# Reshaping a nanobody against a PaaI family thioesterase

The binder, a nanobody, covered a largely nonpolar surface on a PaaI family thioesterase from Planctomycetota, made up of the N-terminal stretch, a strand and part of a later helix. All structures were computed, and every verdict on binding came from a predicted interface rather than a measurement.

Target sequence: MTLPIDPVATMPVSALLGLVFVERSASEAVLELPLRAELLQGQGRVHGGILATLADTAAVWLLLPQVAEGHTLTSIEFKLNFVRPAVLERGPVRALAKLVRRGRAVALADVELSQQGQLVAKGLFTYLQPELDERGGV

Starting nanobody: QVQLQESGGGLVEAGGSLRLSCLGSGLTLSYLAVGWFRQAPGKEREFVASIVLIYGYTNYADSVKGRFTISRDNAKNTVYLQMSSLKPEDTAVYYCAGATRNEYDVWGQGTQVTVSS

Predicted structure:
């Protein structure tokens, strides 16, 4: 029996984009972005900012659950190189996040985006692991 | 995927309280979300509450809002359902379910909650 409630309906940006959480281990996480016309930029290719959001979400899903108790994860920077366009007709874009390093203060993930097995973008995502404040923030 | 185990069910008078627990080895790493569902005799299973484990976002069925609270203790790999102001209509088998992806795909065996008049 299929239930009507999407488990992730309350995750704001992820629900807005329709991100599919495929699988995760201690060292890797896989997300997919099913494509639709609303995700395109003016020339009919998936907007680079949408691809960056997909990649950042994959890295966070990998890293955040293993952050030390009383700490959280916040983005410092990332660089993402776009090497091939993603297009609506070729199906979902896949994000593969891999752990590069988890230090005391900083965590680093490598993210590759692909479509039909072809590399679309690749980059490094760097996060700080600060202590949570009284309200669960940084 | 690890198995989920519910506990805390029982018989309680209307207006009373119970706390259900859902325990799973590796729950925090294995699941994107955990939900509580219930099924009364002769009825379809219905959603009660859920929590998205990575961020702590919660969702509730309208019928339980303000009476039930879902929470988690990541150190204990446990998700709780605190039920208050119980009504006879809350009588059901309560199931814990885990979503490893965008659907609930791992289910516990259920725990009976009976609310008497």
């Amino acid at each position: 029996m299929t239930l009507p409630i999407d488990p992730v309906a309350t995750m704001p940006v992820s629900a807005l984009l329709g991100l599919v959480f495929v699988e995760r281990s201690a060292s890797e996480a896989v997300l997919e972005l099913p494509l639709r016309a609303e995700l395109l930029q003016g020339q009919g290719r998936v907007h680079g900012g949408i691809l960056a959001t997909l990649a950042d979400t994959a890295a966070v899903w990998l890293l955040l659950p293993q952050v030390a108790e009383g700490h959280t994860l916040t983005s410092i920077e990332f660089k993402l190189n776009f090497v091939r366009p993603a297009v609506l007709e070729r199906g979902p874009v896949r994000a593969l996040a891999k752990l590069v390093r988890r230090g005391r203060a900083v965590a680093l993930a490598d993210v590759e985006l692909s479509q039909q097995g072809q590399l679309v973008a690749k980059g490094l995502f760097t996060y700080l692991q600060p202590e949570l404040d009284e309200r669960g923030g940084v | 995927q690890v198995q989920l185990q519910e506990s805390g069910g029982g018989l309680v008078e209307a207006g009373g309280s119970l706390r259900l627990s859902c325990l799973g080895s590796g729950l925090t790493l294995s699941y994107l979300a955990v939900g509580w569902f219930r099924q009364a005799p002769g009825k379809e299973r219905e959603f009660v509450a859920s929590i998205v484990l990575i961020y702590g976002y919660t969702n509730y069925a309208d019928s339980v809002k303000g009476r039930f609270t879902i929470s988690r203790d990541n150190a204990k790999n446990t998700v709780y359902l605190q039920m208050s102001s119980l009504k006879p209509e809350d009588t059901a088998v309560y199931y814990c379910a885990g979503a490893t992806r965008n659907e609930y795909d791992v289910w516990g065996q259920g725990t009976q909650v009976t609310v008497s008049s």

Numbering runs sequentially along each chain, not by an antibody scheme. Each round changed the working design, the best nanobody up to that point, and was compared with it.

## Round 1: Y57->R

Y57 in CDR2 lay against target T10, M11 and P12. As a result of Y57->R, predicted affinity fell sharply. No reliable pose emerged, perhaps because a flexible, charged side chain suited this uncharged patch poorly. The change was dropped.

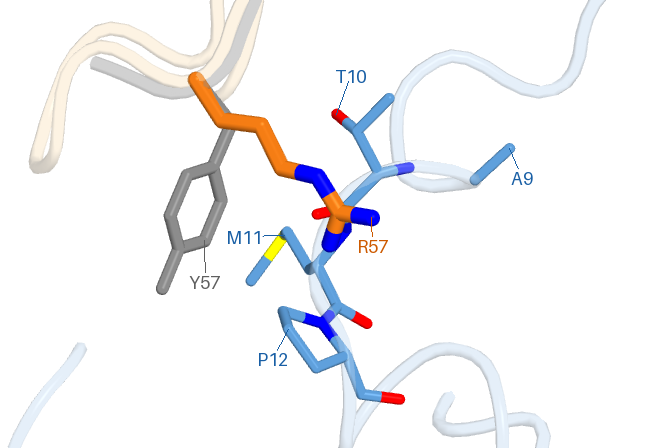
Y57->R laid onto the earlier pose, with the old side chain gray, the new one orange and target A9, T10, M11 and P12 blue. The close-ups each come from a single predicted structure, whose polar contacts are dashed; only those that persist from model to model count as bonds in the text.

## Round 2: Y31->P + T58->M

Y31 in CDR1 grazed target R24, and T58 in CDR2 grazed target T10. This variant was predicted to bind worse and was set aside. P31 stayed marginal, M58 found no consistent partner, and the pose shifted, costing binder L32 its contact with target V8. Neither change could be blamed alone.

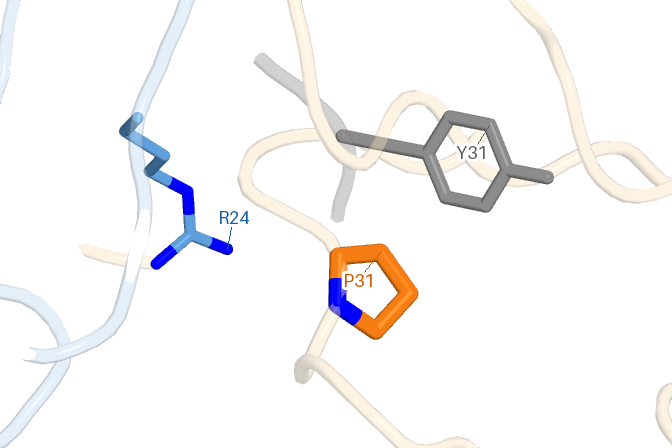
Y31->P beside target R24.

## Round 3: L32->M

L32 in CDR1 nestled against target V8, F21 and W61. Following L32->M, the modelled complex was far less stable, with no dependable pose. Methionine is also hydrophobic, so leucine's branched shape probably mattered. L32 stayed.

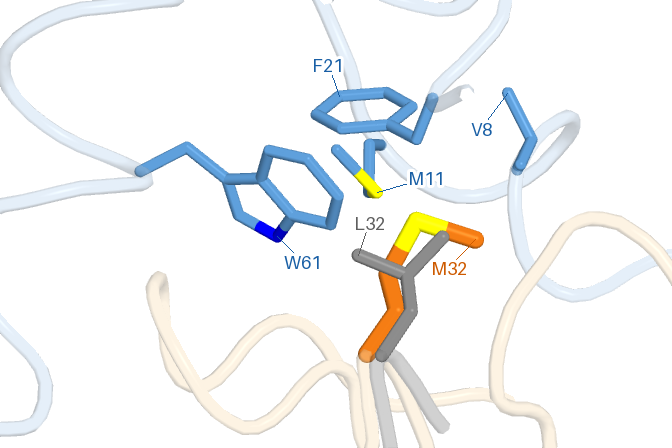
L32->M among target V8, M11, F21 and W61.

## Round 4: V52->A

V52 in CDR2 rested on target M11. With V52->A, predicted affinity dropped steeply, and the binder could not be placed with confidence. Alanine may have been too small to fill the space, and valine was retained.

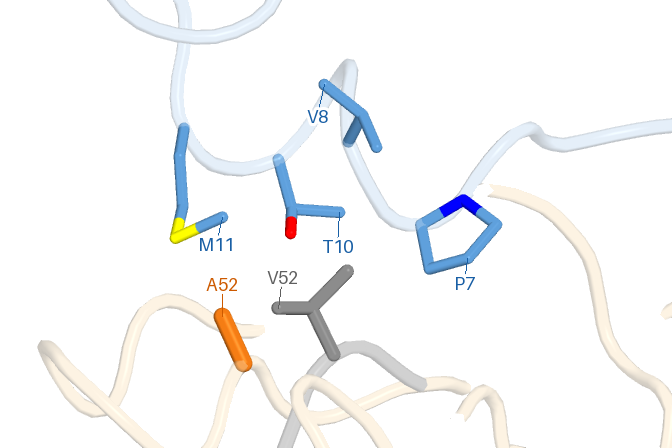
V52->A near target P7, V8, T10 and M11.

## Round 5: V52->I + Y104->F

V52 touched target M11, while Y104 in CDR3 touched target P7. The variant was predicted to bind far worse, gave no trustworthy pose and was discarded. Isoleucine may have crowded a site sized for valine, though the pairing left the cause open.

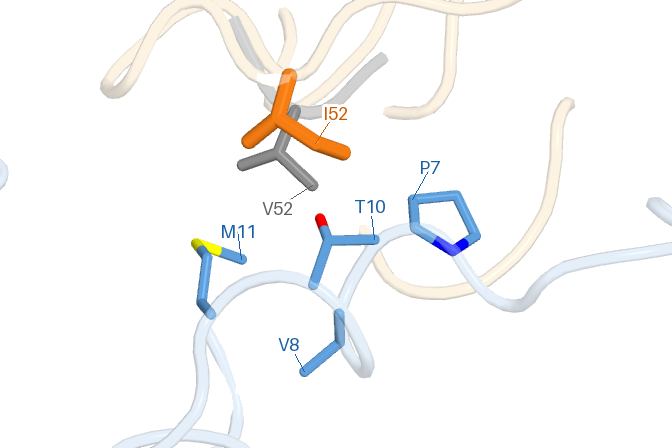
V52->I near target P7, V8, T10 and M11.

## Round 6: A99->Y

A99 in CDR3 sat against target P7. Following A99->Y, the modelled complex was more stable. Tyrosine kept that contact and added a hydrogen bond to target D6, while neighbouring contacts rearranged. A ring tipped with a hydroxyl plausibly suited a proline beside an aspartate. Y99 entered the working design.

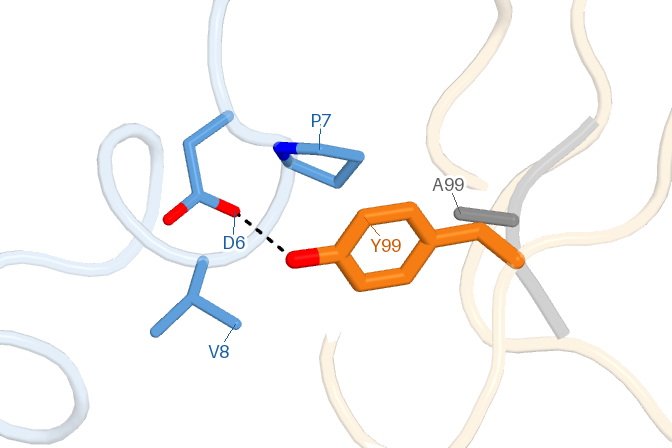
A99->Y beside target D6, P7 and V8.

## Round 7: T100->K

T100 in CDR3 only brushed target F21 and V22. As a result of T100->K, predicted affinity increased, and the change was kept. Lysine's contact was just as light, so it did not explain the gain. Elsewhere, binder V52 and Y57 regained contacts with target M11 that they had lost in the previous round.

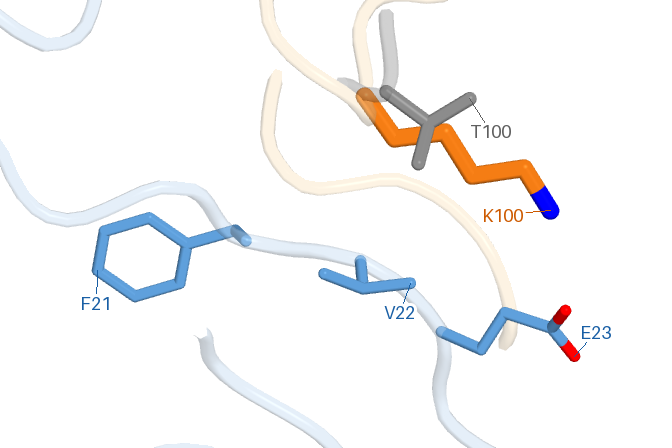
T100->K near target F21, V22 and E23.

## Round 8: Y99->F

Y99 hydrogen-bonded to target D6 and leaned on P7. The phenylalanine variant was predicted to bind far worse. Its ring touched both residues without the hydrogen bond, the pose moved, and binder R101 lost a salt bridge to target E23. Since only the hydroxyl had been removed, that group appeared to anchor the arrangement. Y99 stayed.

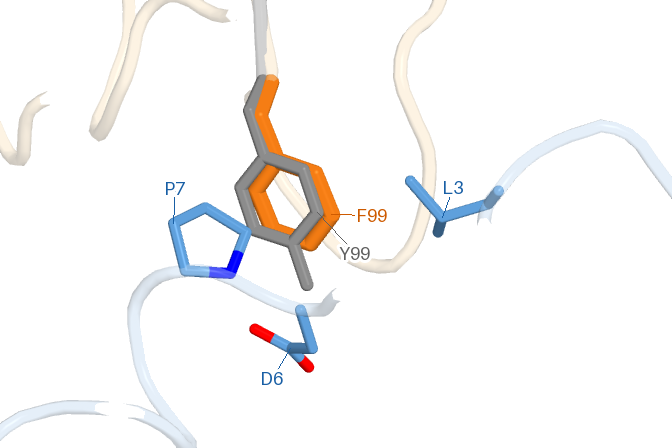
Y99->F near target L3, D6 and P7, with the old binder laid onto the new pose.

## Round 9: Y99->K

The same tyrosine, spanning target D6 and P7, was replaced again. Following Y99->K, the modelled complex was much less stable and had no convincing pose. Lysine could in principle pair with aspartate, but the site seemed to need the ring and hydroxyl together. The change was rejected.

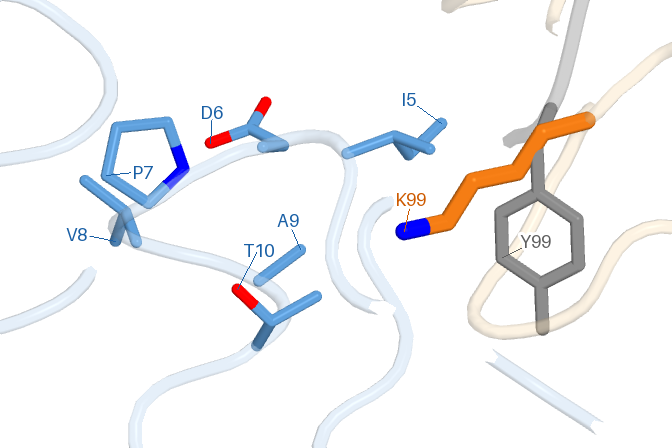
Y99->K beside target I5 through T10.

## Round 10: Y55->F + Y104->F

Y55 in CDR2 covered target M11 and L64, and Y104 now met target P4 and P7. With both changes, predicted affinity held about level. F55 kept both partners and F104 kept P7, suggesting that neither hydroxyl was essential. The working design stood.

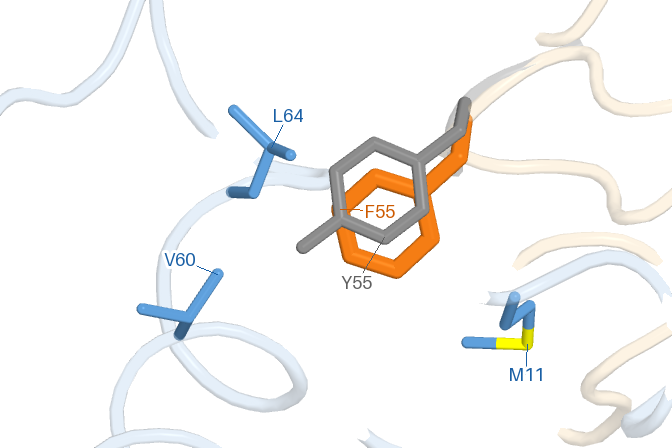
Y55->F near target M11, V60 and L64.

## Round 11: S30->R

S30 in CDR1 skimmed target R24 and W61. The arginine variant was predicted to bind about the same and was not adopted. R30 came near target E23 as well, but all its contacts were faint, as might be expected at the rim of an interface.

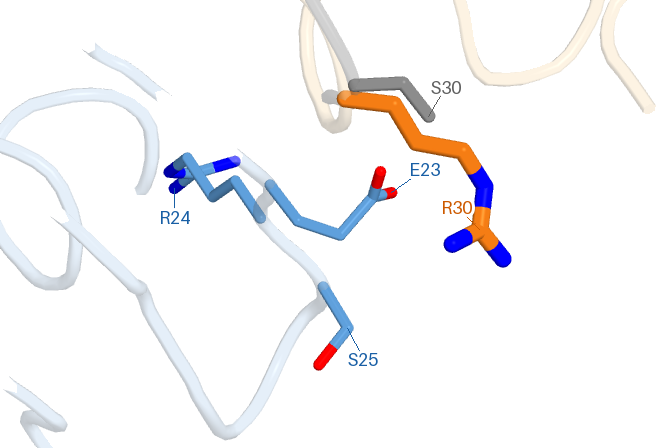
S30->R near target E23, R24 and S25.

## Round 12: Y57->P

Y57 now lay on target T10 and M11. Following Y57->P, the modelled complex was about equally stable. Proline kept only T10, while binder Y31 gained a backbone hydrogen bond to target R24. The ring of tyrosine thus seemed dispensable here, and arginine's earlier trouble may have reflected charge or length, albeit in a different background. Y57 remained.

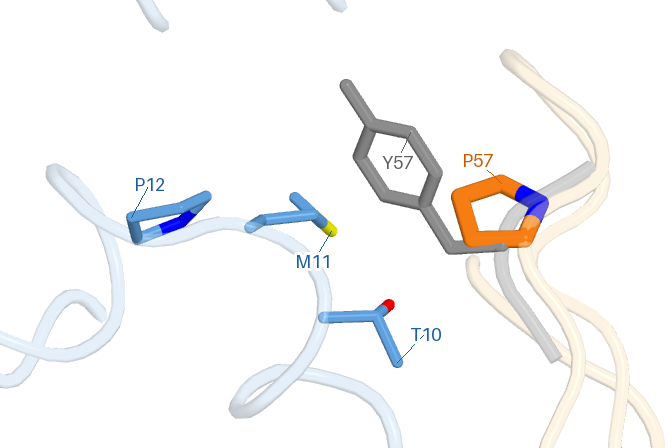
Y57->P beside target T10, M11 and P12.

## Round 13: Y55->I

Y55 bridged target M11 and L64. As a result of Y55->I, predicted affinity decreased. Isoleucine scarcely reached either residue, and binder Y57 lost target M11. Branching next to the backbone may have fitted this loop poorly. The change was dropped.

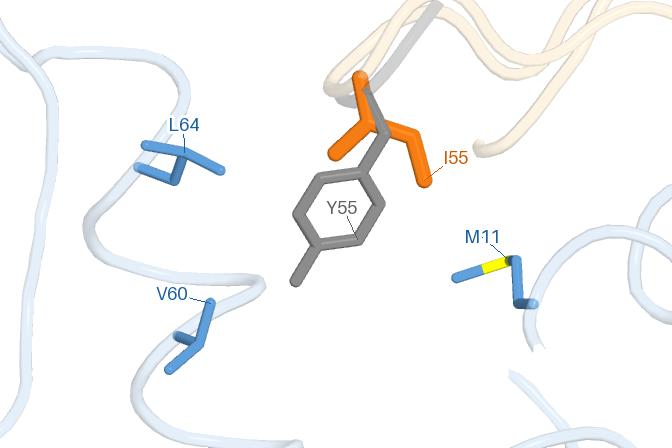
Y55->I near target M11, V60 and L64.

## Round 14: Y55->L

Y55, still on target M11 and L64, next became leucine. This variant was predicted to bind about as well as the working design, which was retained. Leucine's contacts were as faint as isoleucine's, so lost packing alone could not explain the previous result. Shape may have made the difference.

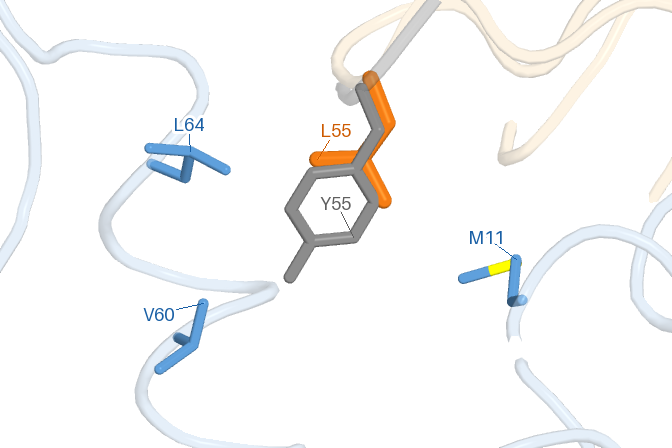
Y55->L near target M11, V60 and L64.

## Round 15: L29->S + K100->G

L29 in CDR1 made a backbone hydrogen bond to target R24 and touched S25, while K100 brushed target F21 and V22. Following these changes, the modelled complex was far less stable, with no credible pose. Lost leucine packing or a floppier CDR3 could have been responsible. Neither change was kept.

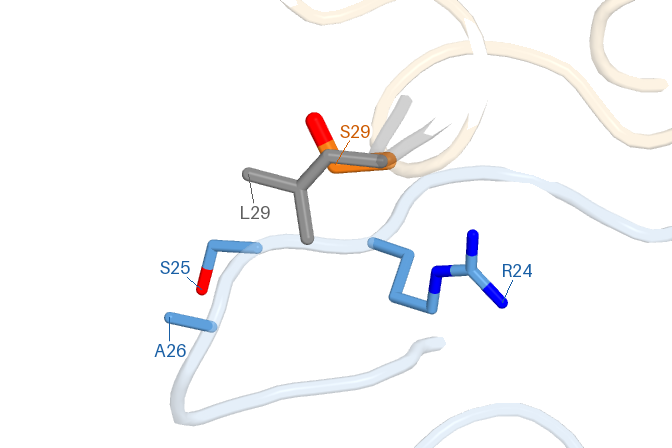
L29->S laid onto the earlier pose, near target R24, S25 and A26.

## Round 16: I54->G + Y104->F

I54 in CDR2 pressed on target W61, L64 and P65, and Y104 on target P4 and P7. As a result of the pair, predicted affinity increased, and both were kept. G54 hardly reached the target helix, while F104 lay on target L3 and P7. Binder L29 gained target A26 and Q66, and binder Y31 gained a backbone hydrogen bond to target R24. Removing bulk may have let CDR1 settle closer, but neither change was tested alone.

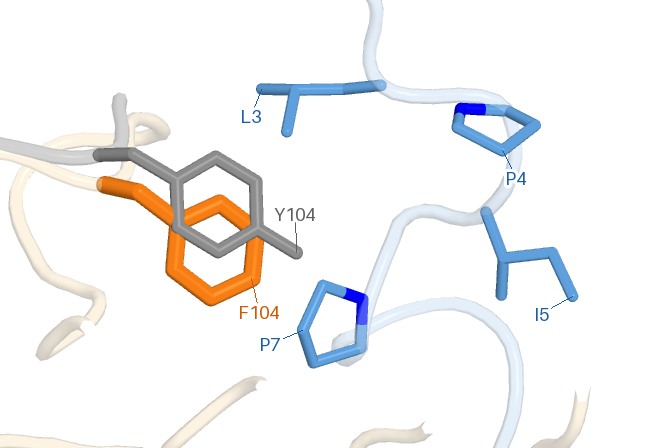
Y104->F near target L3, P4, I5 and P7.

## The final design

The best design overall carried I54->G + A99->Y + T100->K + Y104->F. It had a confidently modelled interface and was predicted to bind far better than the start.

Final nanobody: QVQLQESGGGLVEAGGSLRLSCLGSGLTLSYLAVGWFRQAPGKEREFVASIVLGYGYTNYADSVKGRFTISRDNAKNTVYLQMSSLKPEDTAVYYCAGYKRNEFDVWGQGTQVTVSS

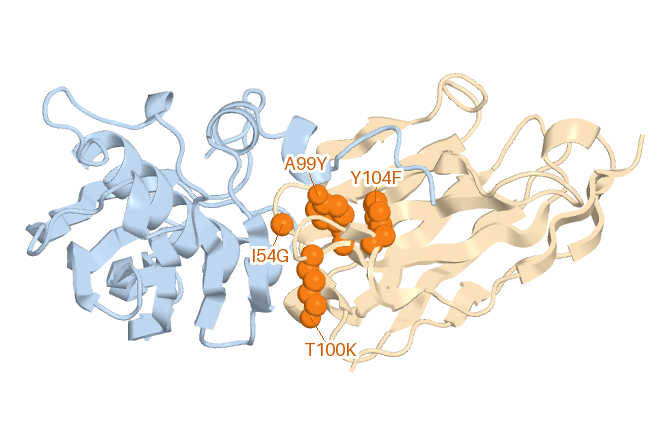
The final complex, with the target pale blue, the binder pale orange and side chains differing from the start as orange spheres.

## What this target wants

The predictions favor tyrosine at binder position 99, lying on target P7 and hydrogen-bonding to D6. They also favor closely fitted nonpolar side chains: leucine at 32 against target F21 and W61, and valine at 52 against target P7 and M11. CDR1 and CDR3 held the target strand through backbone hydrogen bonds to R24 and F21, with binder L29 packed alongside.

Lysine was preferred to threonine at 100, for unclear reasons, and glycine at 54 with phenylalanine at 104 was favored as a pair. There was latitude at 30 for arginine, at 55 for leucine or phenylalanine (tested in a pair), and at 57 for proline.

The predictions argue against phenylalanine or lysine at 99, methionine at 32, alanine at 52, isoleucine at 55 and arginine at 57. Changes that fared poorly only in pairs, including V52->I and L29->S, remain suspects rather than established causes.